# Shaping a minibinder against a streptococcal regulator

A lysine stands out on the surface of this target, a putative transcriptional regulator from Streptococcus, placing a positive charge beside a helical face rich in leucine and alanine. The binder set against it is a helical protein of 93 residues. All structures and binding effects here, however believable, are predictions and not measurements.

Target sequence: MSNIDDIFEKPPTRIRELIIKSGKKLKEISKEADIPYGALSSYNQGIRTPKKENAIKLANYFGVSVPFLLGRDSIQDEKENTLKNLTEDAKVAYLHLVYLAQSSKNLNILNNEDIQKLQSIHEEKKKTLDKLKDLQNCLFKLEAEEETLQDKFKVQTTEIFNKISNEKGEIELSLHDLKQLLNK

Starting binder: SKEKYKKKAEKLLKILESGKPISVTKLEVIIGYAIYIAERIGVDEEMQKQIQELVDVYIEYQKNIEKMDEELFKKMIKLSIKILKRILEKINQ

Structure prediction before any mutation:
């Protein structure tokens, strides 16, 4: 008797498309991904959906997430998830390609006046992004200086507190209270 | 320095020549790195043509992303390999 979940339509997996895109034969994929040929053939035909173990093997083999492999995430969702996990350098590399592609695409459609205007806009956007990066670096520098001064002030406050405590014993400046004032 | 770019280009080339499937996003990152490195070491006329062709193929692939066009995807890989090899040739001069 079929499972109740089999009665409700499930989205098709992307396994067939990924196999076709790879350009590899099922025999090769079966060996390289360590999945029995018969199972892989059934996934390729859409007769069966891989269980967790084989889904993980196929996802890793194709370099995608399990939800994407199983058709649960869109190409856009997979892209967004992958981008979140990239290093900052890799994100910049990705954006560089996208920028070039968008610029080329627009240039092919536009007349010469519009192309010159778009190029000017792109140059201004690039200059603005460079200024923003410079401002971010300046902010990091100021934050580091602020942290250093806060640490120095914390030490000086502790020394003042200890001196006052030794001489009079009546005046208390807690590090907590002073720290609250510095953070304001 | 050129040594940092050499190591990166060699790593990317190894990934592409391995024959293992890669995601579209991973390929996009590799293409971006290849173009970035080319710009840093100096783009010659041959590289410029290869970069332009690669970007044009990428645009065509993106027009019908759901199709997952195998021929265009392989062409992007092939062009990326050409650019990375040219980069390494220039660095090793």
């Amino acid at each position: 008797m079929s499972n109740i979940d089999d009665i409700f339509e499930k989205p098709p997996t992307r396994i067939r498309e990924l196999i076709i895109k790879s350009g590899k034969k099922l025999k090769e994929i079966s060996k390289e991904a360590d999945i029995p040929y018969g199972a892989l053939s059934s996934y390729n035909q859409g007769i069966r959906t891989p269980k967790k173990e084989n889904a993980i093997k196929l996802a890793n083999y194709f370099g995608v997430s399990v939800p994407f492999l199983l058709g649960r995430d869109s190409i856009q969702d997979e892209k967004e998830n992958t981008l979140k996990n990239l290093t900052e350098d890799a994100k910049v590399a990705y954006l560089h390609l996208v920028y070039l592609a968008q610029s080329s695409k627009n240039l092919n459609i536009l007349n010469n006046e519009d192309i010159q205007k778009l190029q000017s806009i792109h140059e201004e956007k690039k200059k603005t992004l460079d200024k923003l990066k410079d401002l971010q670096n300046c902010l990091f520098k100021l934050e580091a200086e602020e942290e250093t001064l806060q640490d120095k002030f914390k030490v000086q406050t502790t020394e003042i507190f200890n001196k006052i405590s030794n001489e009079k014993g009546e005046i208390e400046l807690s590090l907590h209270d002073l720290k609250q004032l510095l953070n304001k | 320095s050129k040594e940092k770019y050499k190591k990166k280009a060699e790593k990317l080339l190894k990934i592409l020549e391995s024959g293992k499937p890669i995601s579209v996003t991973k390929l996009e990152v590799i293409i971006g790195y290849a173009i970035y490195i080319a710009e840093r070491i100096g783009v010659d006329e041959e590289m410029q043509k290869q970069i332009q062709e690669l970007v044009d193929v990428y645009i065509e692939y993106q027009k019908n992303i759901e199709k997952m066009d195998e021929e265009l995807f392989k062409k992007m890989i092939k062009l990326s390999i050409k650019i990375l090899k040219r980069i390494l040739e220039k660095i090793n001069q």

Each mutant is built from the working design, the best one so far, and compared with it.

## The loop before helix 2 and the face of helix 3

What does S23P do in the binder loop leading into helix 2? The modelled interaction gets stronger, and the substitution is kept. Ser23 only grazes the target's Phe62 and Gly63, whereas proline rests against Gly63, although binder Val29 loses contact with target Leu86. Proline restricts the backbone and may hold the loop in a suitable shape.

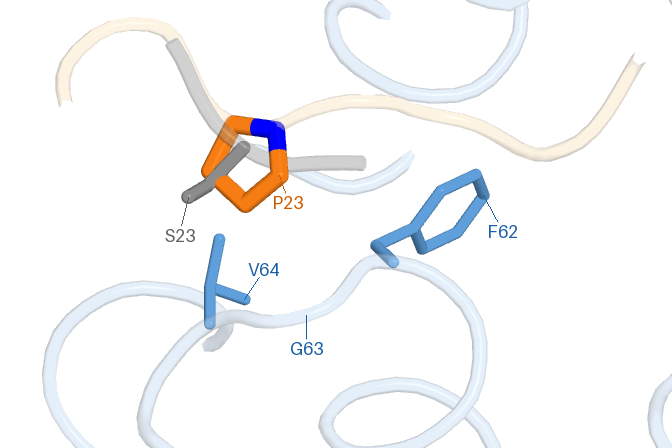
S23P beside target Phe62, Gly63 and Val64, with the old side chain gray, the new one orange and target residues blue. Throughout, dashed lines are the polar contacts of just the one model drawn; the text counts only contacts that most of the models share.

How does Q48F, on helix 3, fare? The modelled interaction is essentially unchanged, so Gln48 stays. The glutamine has no lasting partner, while phenylalanine reaches target Ile109. An added hydrophobic contact does not necessarily improve a design.

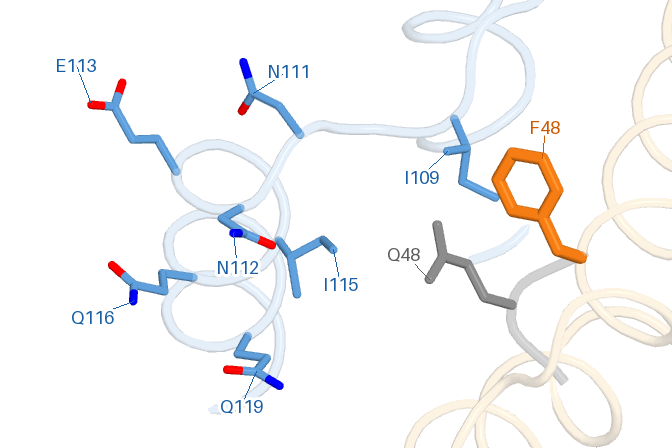
Q48F with nearby target residues including Ile109, Asn112 and Ile115.

What comes of pairing V24L on helix 2 with V55I on helix 3? Together they strengthen the modelled interaction, and both join the working design. Residue 24 still just brushes target Lys21, and residue 55 still lies against target Leu100 and Ala101. Elsewhere, binder Met68 gains target Phe68 and binder Thr25 loses target Leu83. Slightly larger side chains may fill space better, but neither substitution can be credited alone.

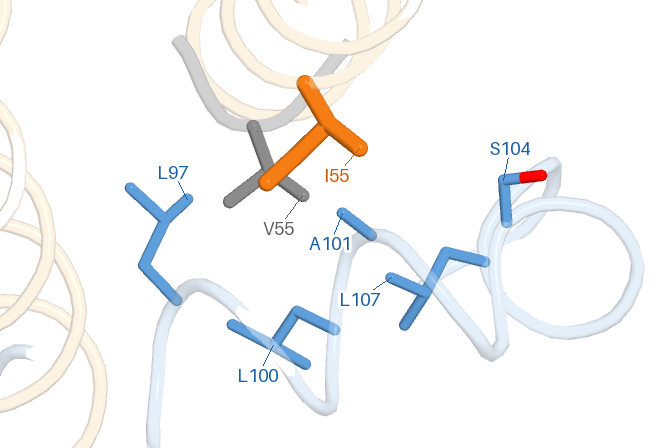
V55I among target Leu97, Leu100, Ala101, Ser104 and Leu107.

And I55R, at the same helix 3 position? The modelled interaction becomes far weaker. Isoleucine sits against target Leu100 and Ala101, but the arginine mutant cannot be placed reliably on the target. A long, charged side chain probably suits this nonpolar patch poorly.

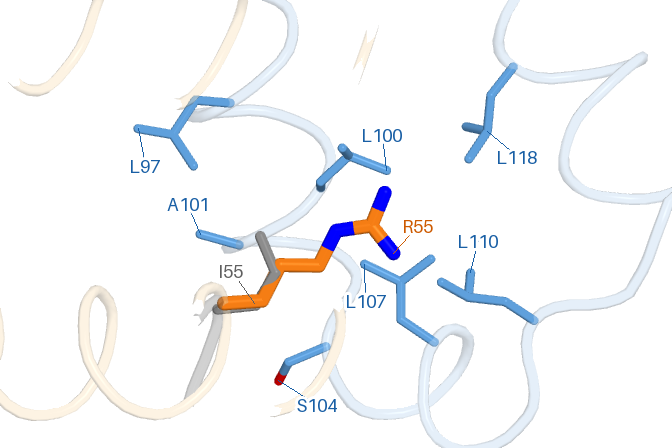
I55R laid onto the working design's pose, near target Leu97, Leu100 and Ala101.

## The helices facing the target's leucines and alanines

What is the effect of Y33K on helix 2? It weakens the modelled interaction. Tyr33 covers target Asp89, Ala90 and Ala93 and hydrogen-bonds to the Ala90 backbone. Lysine keeps only Ala93, and binder Met68 also parts from target Phe68. The broad ring seems more useful here than a positive charge, even with an aspartate nearby.

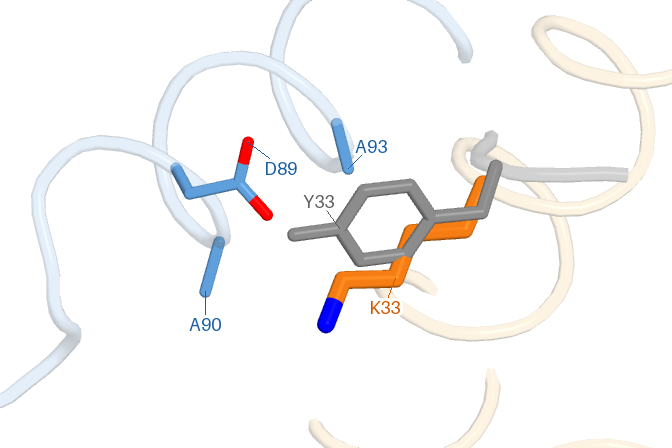
Y33K beside target Asp89, Ala90 and Ala93.

How do I35G on helix 2 and I59M on helix 3 act together? The result is a much weaker modelled interaction, with the binder in a different pose. Ile35 meets target His96 and Leu100, while glycine scarcely reaches Leu100. Ile59 meets target Ala101 and Ser104, while methionine finds no consistent partner. Glycine removes nonpolar surface and can loosen a helix, but the share of each substitution is unknown.

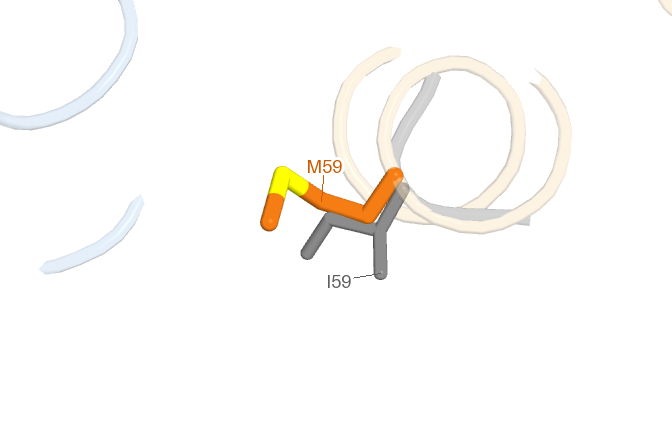
I59M with the old binder laid onto the new pose and no target residue near enough to draw.

## The binder's loops

What happens with M68L, in the loop before helix 4? The modelled interaction weakens sharply. Met68 lies against target Phe68 and Ile75, whereas leucine touches target Glu17. The binder's Ile65 and Glu66 both lose Ile75, and Glu66 loses its salt bridge to target Arg14. Though also hydrophobic, leucine is shorter and branched, which may shift the whole loop.

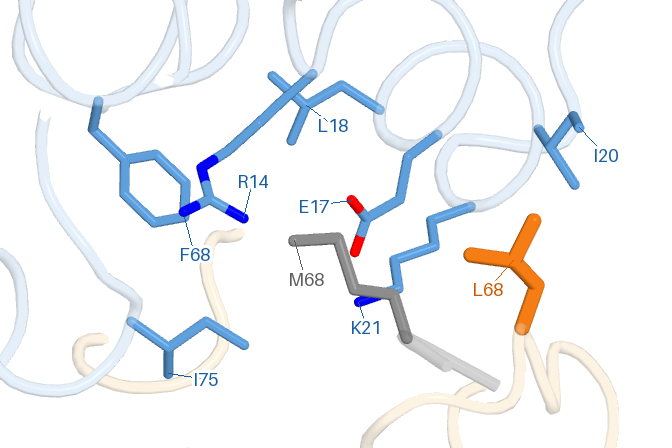
M68L with target residues including Arg14, Glu17, Phe68 and Ile75.

What if P23S returns serine to the loop before helix 2? The modelled interaction is far weaker. The contact with target Gly63 fades to a light touch, and binder Glu66 loses target Arg14 and Ile75, although binder Val29 regains target Leu86. This agrees with the earlier comparison and suggests that proline influences how the whole binder sits.

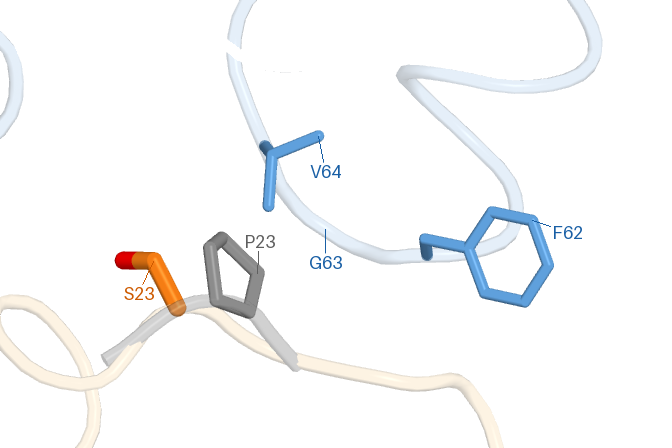
P23S beside target Phe62, Gly63 and Val64.

How does the neighboring substitution I22E turn out? It makes the modelled interaction much weaker. Ile22 only skims target Lys21, and glutamate has no regular target contact. Binder Gly19 loses its backbone hydrogen bond to target Lys24, and binder Glu66 loses both partners, while contacts appear with target Leu86 and Leu107. The isoleucine may support the loop's shape in a way a charged residue cannot.

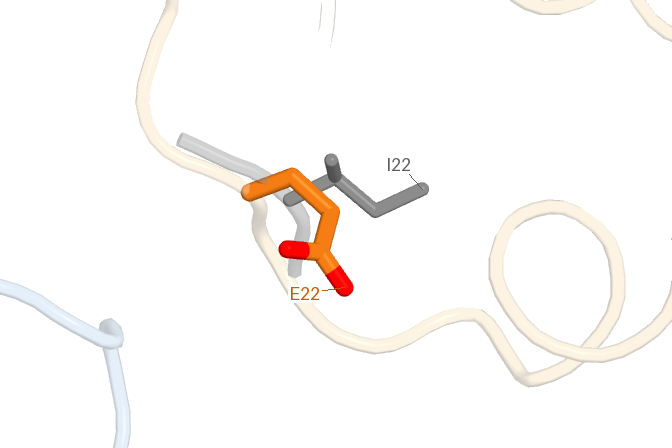
I22E, with no target residue within drawing distance.

## The helices around target Lys79 and Leu100

What does shortening an acid on helix 2, E28D, do? The modelled interaction gets far weaker. Glu28 forms a salt bridge with target Lys79 and leans on target Tyr94 and Leu97, but aspartate retains only Tyr94. The bridge from binder Glu66 to target Arg14 also goes. The charge is the same, so reach is the likely difference.

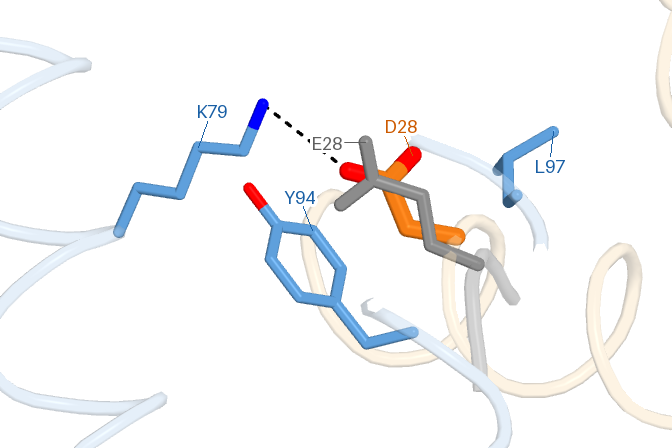
E28D with target Lys79, Tyr94 and Leu97.

What about Q62Y on helix 3? This mutant has a weaker modelled interaction. Gln62 hardly meets target Lys79, whereas tyrosine lies against it and forms a hydrogen bond. However, binder Glu66 loses target Arg14 and Ile75, and binder Met68 trades target Phe68 for Glu17. Those changes in the loop may outweigh the local gain.

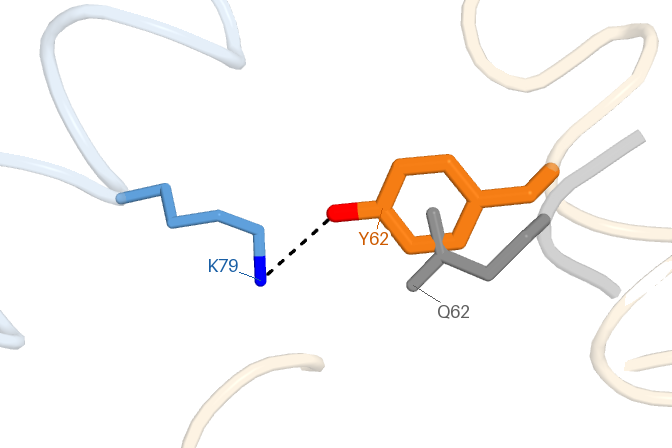
Q62Y next to target Lys79.

How does helix 3 respond to I55W? The modelled interaction is greatly weakened. Where isoleucine fits against target Leu100 and Ala101, tryptophan leaves the binder without a dependable placement. Being hydrophobic is apparently not enough, and the double ring is probably too bulky.

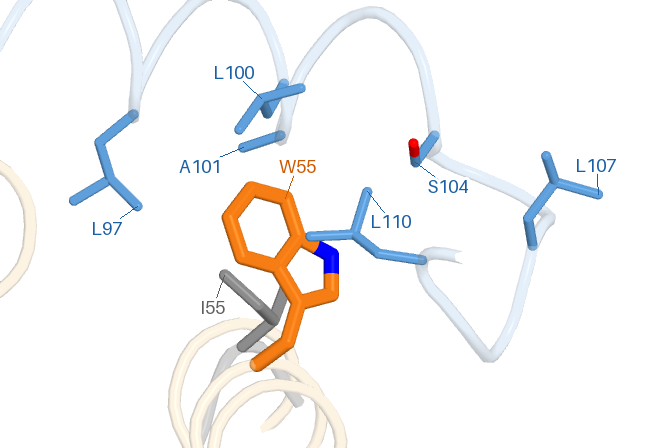
I55W among target residues including Leu97, Leu100 and Ala101.

## Helix 4 and the face of helix 2

What follows from E70P, near the start of helix 4? The modelled interaction grows stronger, and proline enters the working design. Glu70 touches target Ile20 and Lys21, while proline keeps only Ile20. Binder Pro21 gains target Ser22, and binder Met68 exchanges target Phe68 for Glu17. These contacts do not clearly explain the gain, but proline often suits a helix's first turn and may steady it.

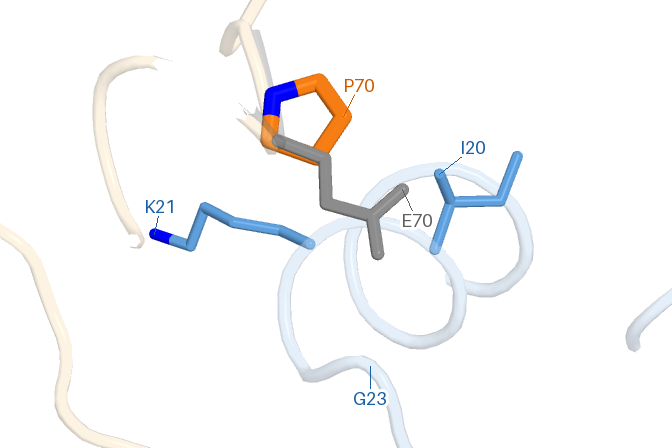
E70P beside target Ile20, Lys21 and Gly23.

What does combining E28L on helix 2 with E66W in the loop before helix 4 bring? The modelled interaction is much weaker, and no trustworthy pose emerges. In the working design, Glu28 pairs with target Lys79 and Glu66 touches target Ile75. Leucine cannot form a salt bridge and tryptophan adds considerable bulk, so either or both could be responsible.

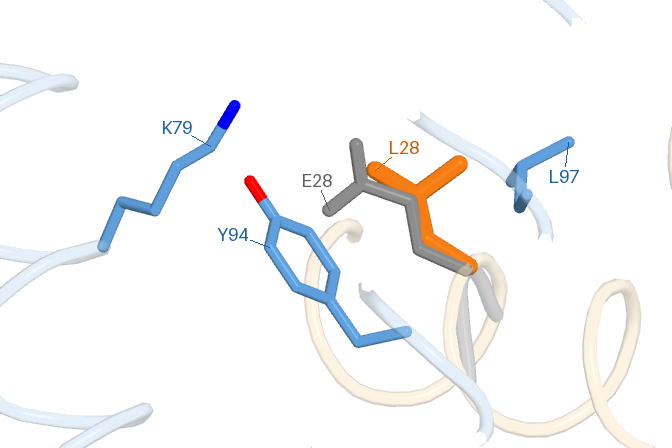
E28L laid onto the working design's pose, with target Lys79, Tyr94 and Leu97.

Where does G32S, on helix 2, lead? It gives a far weaker modelled interaction. Gly32 lies in faint contact with target Ala93, His96 and Leu97, and with serine the binder's position becomes uncertain. The helices may approach too closely here to admit even a small side chain.

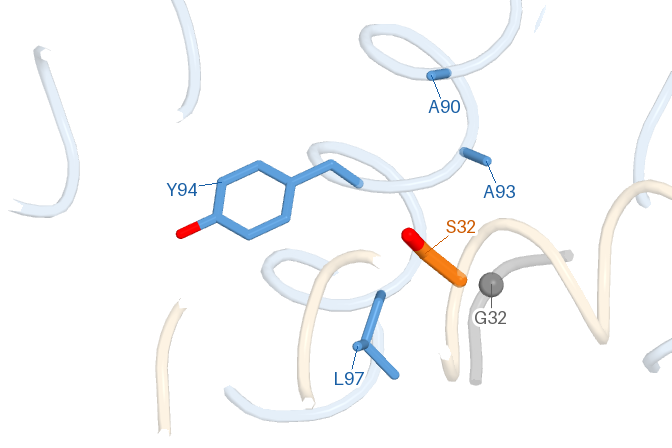
G32S facing target Ala90, Ala93, Tyr94 and Leu97.

## The whole interface

The best design of the series carries S23P, V24L, V55I and E70P. Its modelled interaction is far stronger than that of the starting binder, and its interface is predicted with confidence.

Its sequence: SKEKYKKKAEKLLKILESGKPIPLTKLEVIIGYAIYIAERIGVDEEMQKQIQELIDVYIEYQKNIEKMDPELFKKMIKLSIKILKRILEKINQ

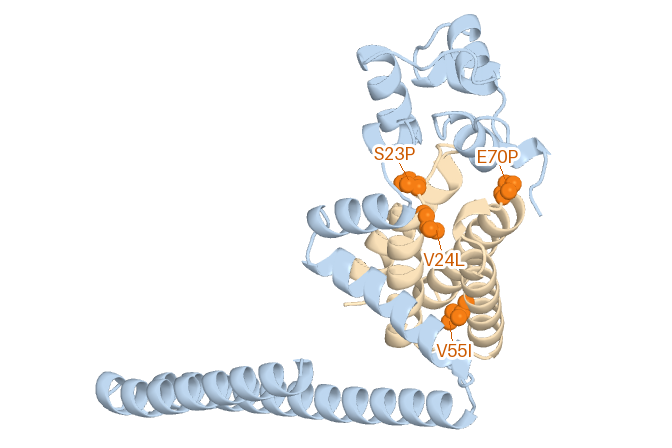
The final complex, with the target pale blue, the binder pale orange and side chains that differ from the start as orange spheres.

What, then, does this target want from a binder? The predictions favor nonpolar cover for the target helix from Ala90 to Ala101, supplied by binder Val29, Ile31, Tyr33, Ile35, Ile55, Tyr58 and Ile59. On the binder, they prefer tyrosine to lysine at 33, a medium aliphatic side chain at 55, glycine at 32, and at 28 a glutamate long enough to reach target Lys79. Around that core they favor prolines at 23 and 70, isoleucine at 22 and methionine at 68.

They disfavor charge or great bulk at 55, a shorter acid at 28, and new contacts that come at the cost of the loop before helix 4. Binder positions with little target contact, such as 22 and 32, should not be assumed free to change.